The surface this nanobody covers on its target, a DUF4352 domain-containing protein, runs along a largely hydrophobic strand, through a loop carrying prolines and a phenylalanine, and onto a neighboring helix of leucines and arginines. All structures and binding outcomes described here are computed, and none has been measured.

Target sequence: MRWRSAIALLVLVPCTMAAVGWRDLRELRRGLELQAIDVAAAGTADGTANGAADAAANGGANYNDARIELVGLRAIPFEPGLPEDRTFLRARLVVEPQHPNTQWLDCTIRVVDFAGRAWTDIDPVPRLVRRTLARPGEAEGTGCKGLAVTQAKPGSKVVIDAYYLVPRRVLDDLHVTMSTMDGRPAYLRFPKSPAQ

Starting nanobody: QWQLVESGGGLVQAGGSLRLSCTASGFTYPIDLMGWYRQTAGNEREWVAFINRGGDSEYADSVKGRFTISRDNAKNTVYLQMNSLKPEDTAVYYCAALAFYDILRGKPGGIYWGQGTPVTVSS

In silico complex, binder last:
């Protein structure tokens, strides 16, 4: 009787622990699955958003109690001192918060290729890179986690600049995403380029 | 058809000066950066200076204080004033026009090269 109980424990305990671990991993993966809100391209009259945001005309969307537009995605063709297979990329967004909101402290803006590889923004960014990517007369934007966003008055517009170091070969294959912890599992997915 | 037309190269004694110019024409969109690169025999092309449309400029360390880049936006022309020339400044100097990739607009970017103008600095 004791050896049968020991055999049952040696088999049943590992099996039940494996089954519980598998279920916990599946539930964790499901809770981490993000749900895209596809932002309509600029020029769409009624714009559409799936999930928690209202559709917006002119290629923006509402997310996390703010209107958000991707207004620039620019890369240099060459930068002295970089490996030839790398380039700097700047994403520029305009955020118009409806109220001061500390949830922006968890803001994440990524660039993603079609294979699902993601790059997070780099900081600090060399001054030469910022000057090379800027046009004359452009004021620099801020990070999306900063006080300019979290303390913005209703109706104000905050320019966000995010910089990335990416392989040059993926430049035709990128799109921008934005999320905050409060807005998850929904996130914004901006169109890669205008429809041809 | 786009063109970059360079002029002003030549032979000069060490300590002397030259002024290079480059005129861009035939581009279908604004050129965001214009600049100069140089190449010596057996070496890769090296950056010398660039200037944006707003007049912000940057220089390689090897030429700071001796070279000055300027731009006339009305003429689409960039100039490189080279003072206190040294024998190691001997190279073929290439004008470059740089257009950013604008991914949202589907605008191609790239580097567009002039034919090069040789500069020889003799001792």
């Amino acid at each position: 009787m004791r050896w049968r109980s020991a055999i049952a424990l040696l088999v049943l305990v590992p099996c039940t622990m494996a089954a519980v671990g598998w279920r916990d991993l599946r539930e964790l993966r499901r809770g981490l699955e993000l749900q895209a809100i596809d932002v309509a391209a600029a020029g769409t009259a009624d714009g559409t958003a799936n999930g928690a945001a209202d559709a917006a005309a002119n290629g923006g969307a509402n997310y996390n109690d703010a209107r958000i537009e991707l207004v620039g995605l620019r890369a240099i063709p060459f930068e002295p001192g970089l490996p030839e297979d790398r380039t700097f990329l700047r994403a520029r967004l305009v955020v118009e918060p409806q109220h001061p909101n500390t949830q922006w402290l968890d803001c994440t803006i990524r660039v993603v290729d079609f294979a699902g590889r993601a790059w997070t923004d780099i900081d600090p960014v060399p001054r030469l890179v910022r000057r090379t990517l800027a046009r004359p007369g452009e004021a620099e934007g801020t990070g999306c986690k900063g006080l300019a966003v979290t303390q913005a008055k209703p109706g104000s517009k905050v320019v966000i600049d995010a910089y990335y170091l990416v392989p040059r070969r993926v430049l035709d294959d990128l799109h921008v995403t934005m999320s905050t912890m409060d807005g998850r599992p929904a996130y914004l997915r901006f169109p890669k380029s205008p429809a041809q | 058809q786009w063109q970059l037309v360079e002029s002003g190269g030549g032979l000069v004694q060490a300590g002397g000066s030259l002024r290079l110019s480059c005129t861009a024409s035939g581009f279908t969109y604004p050129i965001d950066l214009m600049g100069w690169y140089r190449q010596t025999a057996g070496n890769e092309r090296e950056w010398v200076a660039f200037i944006n449309r707003g007049g912000d400029s940057e220089y390689a360390d090897s030429v700071k204080g001796r070279f000055t880049i300027s731009r006339d936006n009305a003429k689409n022309t960039v100039y490189l004033q080279m003072n206190s020339l040294k024998p190691e400044d001997t190279a073929v100097y290439y004008c470059a026009a740089l257009a950013f990739y604008d991914i949202l607009r589907g605008k191609p970017g790239g580097i567009y090269w002039g034919q090069g103008t040789p500069v020889t600095v003799s001792s």

Residues are numbered sequentially along each chain, with no antibody numbering scheme. Each candidate is made from, and compared with, the parent sequence, meaning the best design so far.

The first candidate carries p.Leu104Val in CDR3, where the leucine lies against the target strand from Leu70 through Leu73. Predicted binding is reduced, and the leucine stays. The variant cannot be placed on the target with confidence, so its contacts are unknown, but valine may be too short to cover this stretch.

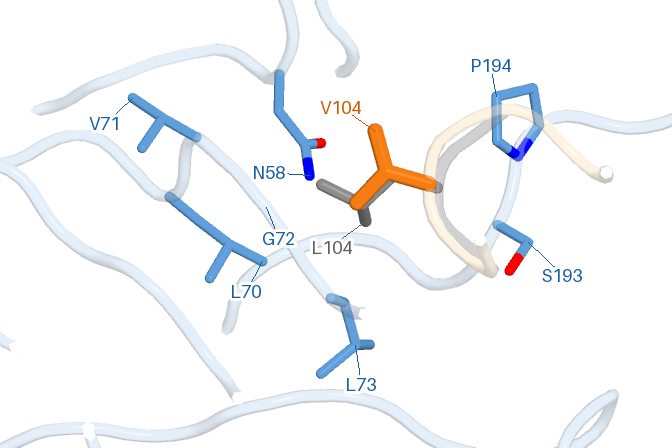
The p.Leu104Val site, with the old side chain in gray, the new one in orange, and target residues, including Leu70 through Leu73, in blue. These views use one predicted model apiece and draw its polar contacts as dashes; the text counts only contacts that most of the models share.

In CDR2, p.Arg53Lys changes an arginine that rests on the target's Pro136. Predicted binding is essentially unchanged, so the mutation is not carried forward. Lysine reaches the same proline, suggesting that either long, positive side chain can serve.

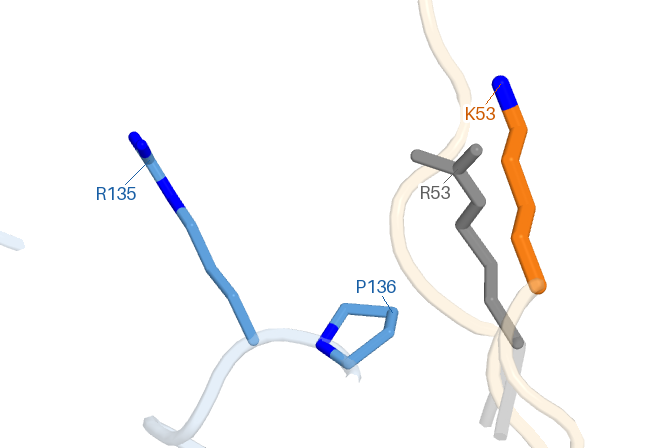
The p.Arg53Lys site beside target Arg135 and Pro136.

The mutation p.Ile111Met replaces a CDR3 isoleucine that sits against Pro77 and Phe78 of the target loop. Computed binding goes up, and this candidate becomes the parent sequence. Methionine itself only grazes Pro77, but its neighbors adjust: binder Leu33, Phe50 and Leu98 pick up target Leu128, Phe78 and Ile76, respectively, while binder Phe100 leaves target Thr132 and Leu133. The benefit may be indirect, with a flexible, unbranched side chain letting the surrounding hydrophobic residues settle.

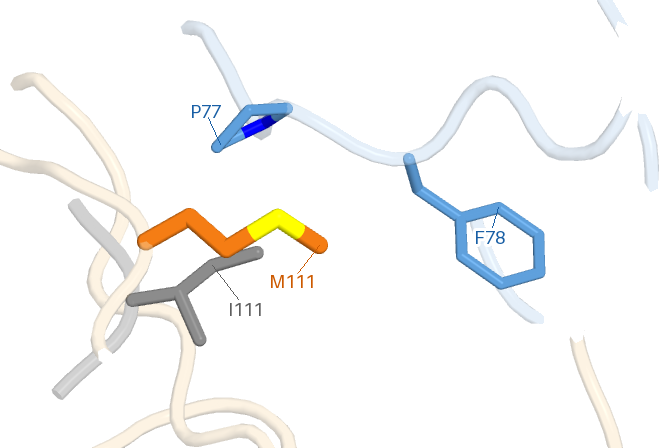
The p.Ile111Met site with target Pro77 and Phe78.

With p.Phe100Trp, a larger ring replaces the CDR3 phenylalanine that touches target Arg74 and Ile76. The change is predicted to be harmless but no help, and it is not kept. Tryptophan holds those contacts and adds target Leu133, while binder Arg105 moves away from the similarly charged target Arg135. There seems to be room for extra bulk but no net reward for it.

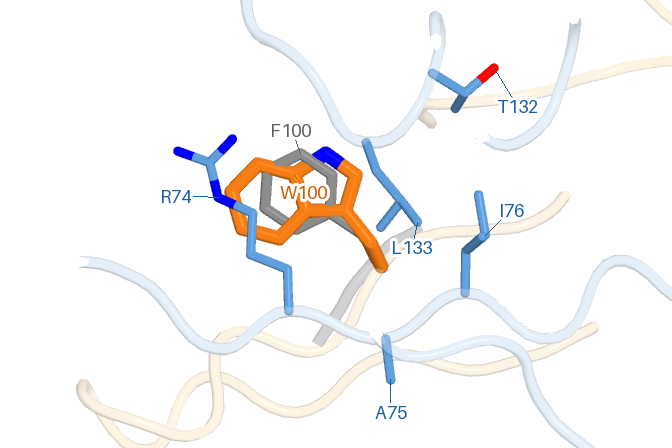
The p.Phe100Trp site among target Arg74, Ile76, Thr132 and Leu133.

Next, p.Ser57Thr adds a methyl group to a CDR2 serine that only brushes Arg127 and Leu128 on the target helix. Computed binding stays about level, and serine remains. Threonine skims Arg127, and binder Phe100 regains target Leu133. Position 57 is probably too peripheral for so small a change to matter.

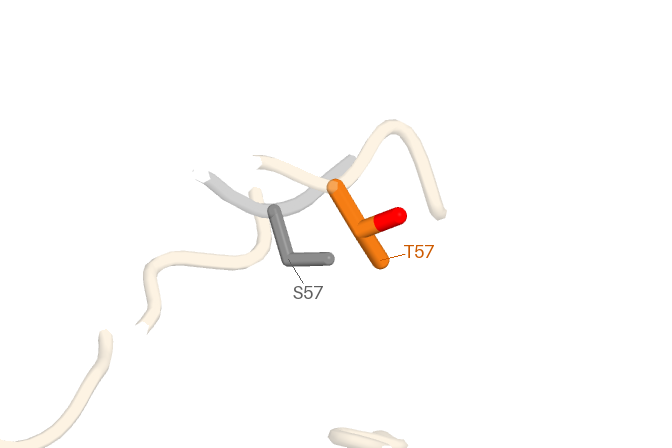
The p.Ser57Thr site, with no target residue near enough to draw.

One residue along, p.Glu58Lys reverses the charge of a glutamate that forms a salt bridge with target Arg127 and leans on Leu128. This candidate is expected to be a much weaker binder and is set aside. Lysine still touches Leu128 and pairs with target Glu79 instead, but binder Leu33 loses target Leu128, and binder Leu98 loses target Ile76. The new pairing apparently cannot make up for putting a positive charge beside an arginine-rich helix.

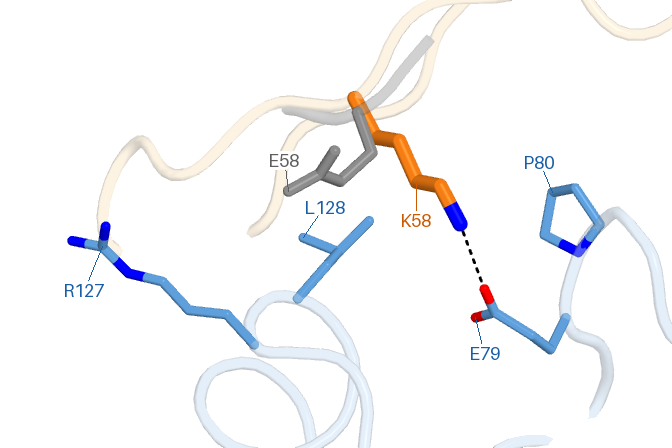
The p.Glu58Lys site with target Glu79, Pro80, Arg127 and Leu128.

Also in CDR2, p.Asn52Tyr replaces an asparagine that fits against target Leu128 and Thr132 and hydrogen-bonds to the threonine. Predicted binding is sharply reduced, so asparagine is retained. No reliable bound arrangement emerges. A likely explanation is that the ring is too large for this spot on the helix and cannot reproduce the short amide's hydrogen bond.

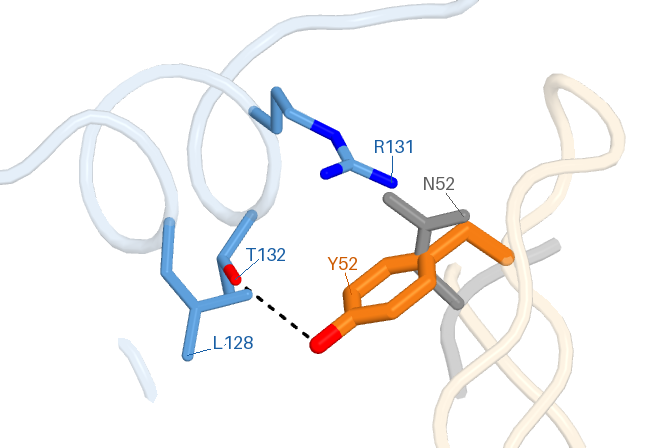
The p.Asn52Tyr site facing target Leu128, Arg131 and Thr132.

The mutation p.Asp102Asn neutralizes a CDR3 aspartate that makes only glancing contact with target Leu73, Arg74 and Arg135. It is predicted to be very harmful and is dropped. The complex can no longer be modelled with confidence, which such light contacts do not explain. Since the side chains are nearly the same shape, the negative charge near the target arginines is probably what matters.

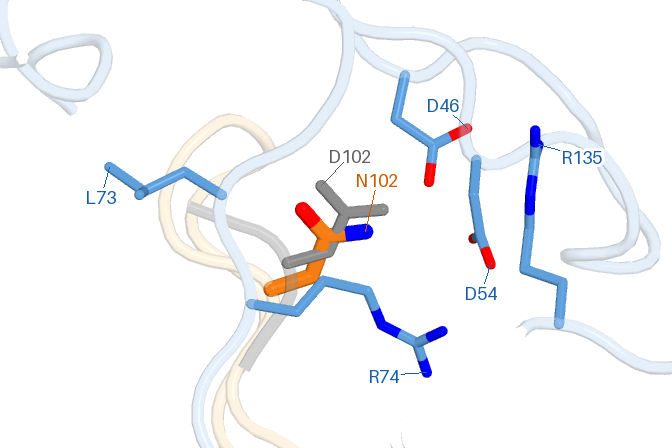
The p.Asp102Asn site with target residues including Leu73, Arg74 and Arg135.

The next candidate combines p.Leu98Val and p.Arg105Lys in CDR3. The leucine contacts target Ile76, Pro77 and Phe78, while the arginine sits near the positive charge of target Arg135. Predicted binding is improved, and both mutations enter the parent sequence. Valine covers the same residues with a smaller side chain, and lysine has no persistent contact with the target. A neater fit, less charge repulsion or both could be responsible, but neither mutation is tested alone.

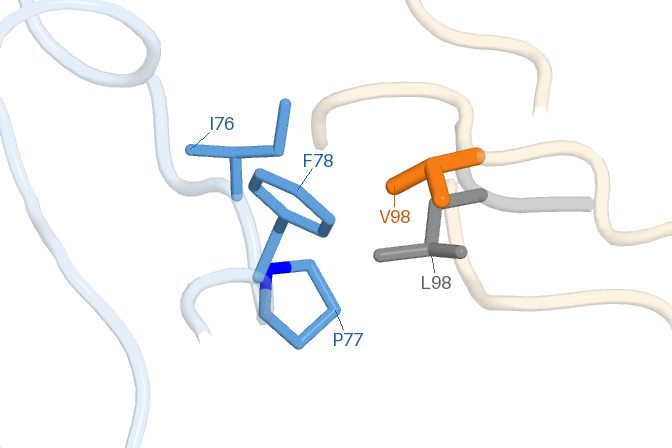
The p.Leu98Val site against target Ile76, Pro77 and Phe78.

Back in CDR2, p.Glu58Phe puts an aromatic ring in place of the glutamate that pairs with target Arg127 and touches Leu128. Computed binding goes down steeply, and glutamate stays. Phenylalanine keeps Leu128 but cannot form the salt bridge. Contacts shift elsewhere too: among other changes, binder Asp32 pairs with target Arg74, and binder Leu33 loses target Ile76 and Leu128. Taken with the lysine result, this suggests that the position needs its negative charge and that packing is no substitute.

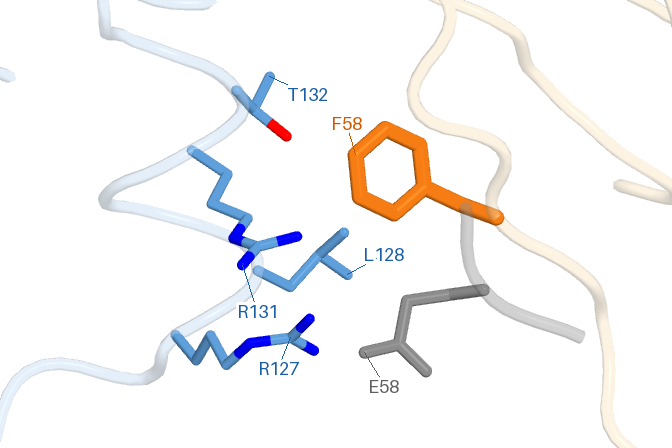
The p.Glu58Phe site beside target Arg127, Leu128, Arg131 and Thr132.

With p.Phe100Val, a small branched side chain replaces the CDR3 ring, which in the current parent sequence touches target Arg74, Ile76 and Arg135. The candidate is expected to be a stronger binder and becomes the new parent sequence. Valine keeps Arg74 and Ile76, and binder Asp102 gains a salt bridge to Arg135, although binder Leu33 and Trp47 give up some packing. Removing the ring may free that arginine to meet the aspartate, which a swap to tryptophan would not be expected to do.

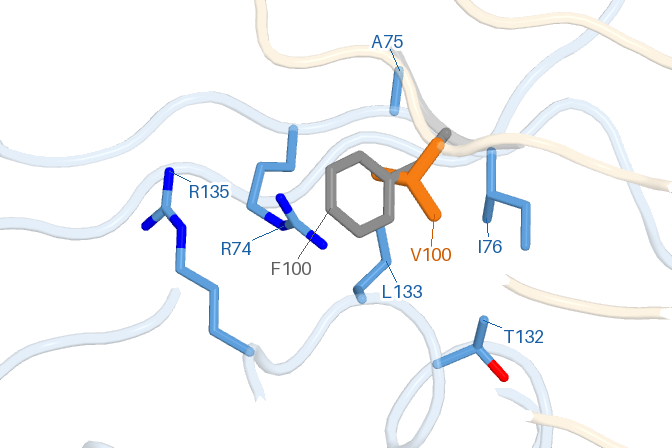
The p.Phe100Val site with target residues including Arg74, Ile76 and Arg135.

The mutation p.Ile103Val shortens a CDR3 residue that lies against target Leu73 and Ser193 and makes a backbone-to-backbone hydrogen bond with Leu73. Predicted binding is about the same, and isoleucine is kept. Valine preserves the bond and the packing with Leu73 but loses Ser193. The salt bridge from binder Asp102 to target Arg74 also goes, as does binder Leu104's contact with target Val71. The hold on Leu73 may be what counts most here.

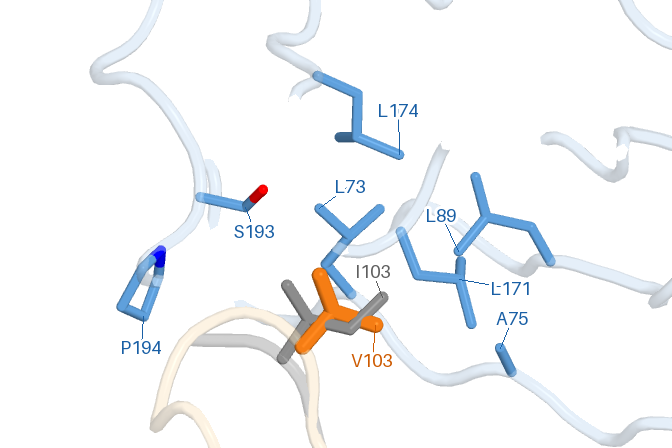
The p.Ile103Val site with target residues including Leu73, Leu89, Leu171 and Ser193.

Beside it, p.Asp102Leu puts a hydrophobic side chain in place of the aspartate, which now forms salt bridges with target Arg74 and Arg135. Computed binding falls a long way, and the mutation is discarded. The variant has no dependable placement on the target. Polar asparagine and nonpolar leucine both fare badly, which strengthens the inference that charge is needed.

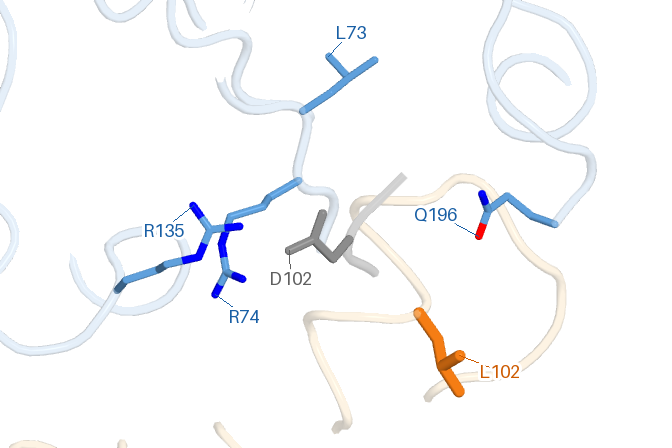
The p.Asp102Leu variant laid onto the parent sequence's pose, near target Leu73, Arg74 and Arg135.

The mutation p.Tyr101Leu replaces a CDR3 tyrosine that nestles against target Ala75, Pro77 and Leu171, with its backbone hydrogen-bonded to that of Ala75. A far weaker binder is predicted, so tyrosine stays. Where the variant would sit is uncertain. Leucine could in principle make the same backbone bond, so the loss probably lies with the broad ring, which may brace CDR3 against the strand.

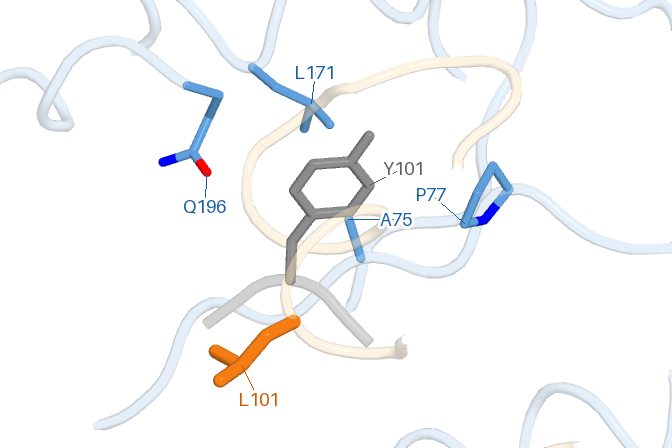
The p.Tyr101Leu variant laid onto the parent sequence's pose, near target Ala75, Pro77 and Leu171.

In p.Val100Pro, proline takes the place of the valine resting on target Arg74 and Ile76. The mutation is predicted to be strongly harmful and is not adopted. Proline keeps only Arg74. Binder Asn52 and Val98 lose their packing with target Thr132 and Phe78, respectively, although binder Asp32 gains a salt bridge to Arg74. Since this position accepts side chains from valine to tryptophan, the likely trouble is proline's constrained backbone, right next to binder Tyr101.

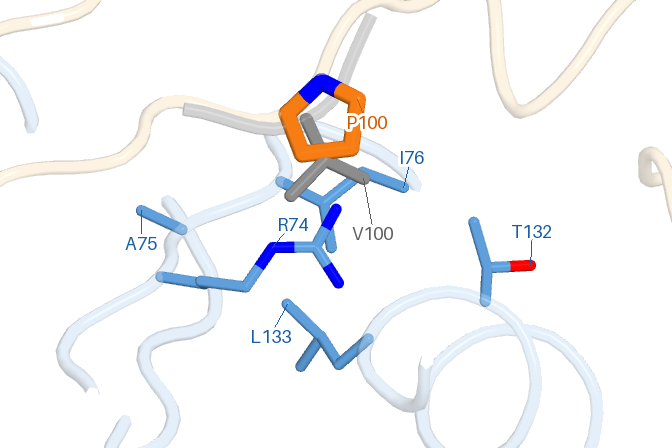
The p.Val100Pro site with target residues including Arg74, Ile76 and Thr132.

The mutation p.Ser57Thr comes up again in the current parent sequence, where the serine still lightly touches target Arg127 and Leu128. Predicted binding is effectively unchanged, and serine is kept. Threonine grazes the same residues, as suits a position on the rim of the interface.

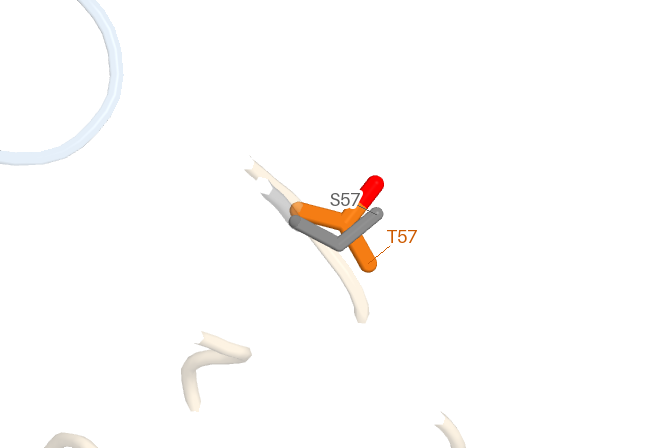
The p.Ser57Thr site in this background, with no target residue close enough to show.

The best design overall carries p.Leu98Val, p.Phe100Val, p.Arg105Lys and p.Ile111Met, and it is expected to be a much stronger binder than the starting nanobody, with a confidently modelled interface.

Final sequence: QWQLVESGGGLVQAGGSLRLSCTASGFTYPIDLMGWYRQTAGNEREWVAFINRGGDSEYADSVKGRFTISRDNAKNTVYLQMNSLKPEDTAVYYCAAVAVYDILKGKPGGMYWGQGTPVTVSS

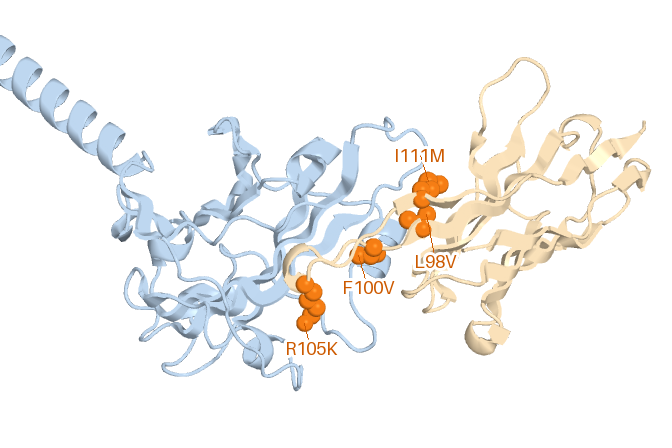
The final complex, with the target in pale blue, the binder in pale orange, and the side chains that differ from the start as orange spheres.

Against this target, the predictions favor a CDR3 that lies along the strand, with binder positions 101 and 103 hydrogen-bonding to the backbone of target Ala75 and Leu73. That stretch of the binder does best with tyrosine at 101, isoleucine or valine at 103, leucine at 104 and a compact valine at 100. Near the target loop, valine suffices at 98, and flexible methionine is preferred to isoleucine at 111. Binder Leu33, Trp47 and Phe50 also cover this loop, though they are not varied.

The predictions also favor acidic side chains facing the target's arginines: binder Asp102 toward Arg74 and Arg135, and binder Glu58 toward Arg127, with the untested binder Asp56 pairing with Arg127 and Arg131. A small hydrogen-bonding asparagine at 52 suits target Thr132, while binder positions 53 and 57 tolerate conservative swaps. The changes to avoid are removing the negative charge at 58 or 102, putting a bulky ring at 52, trimming the side chains at 101 or 104, and placing proline at 100.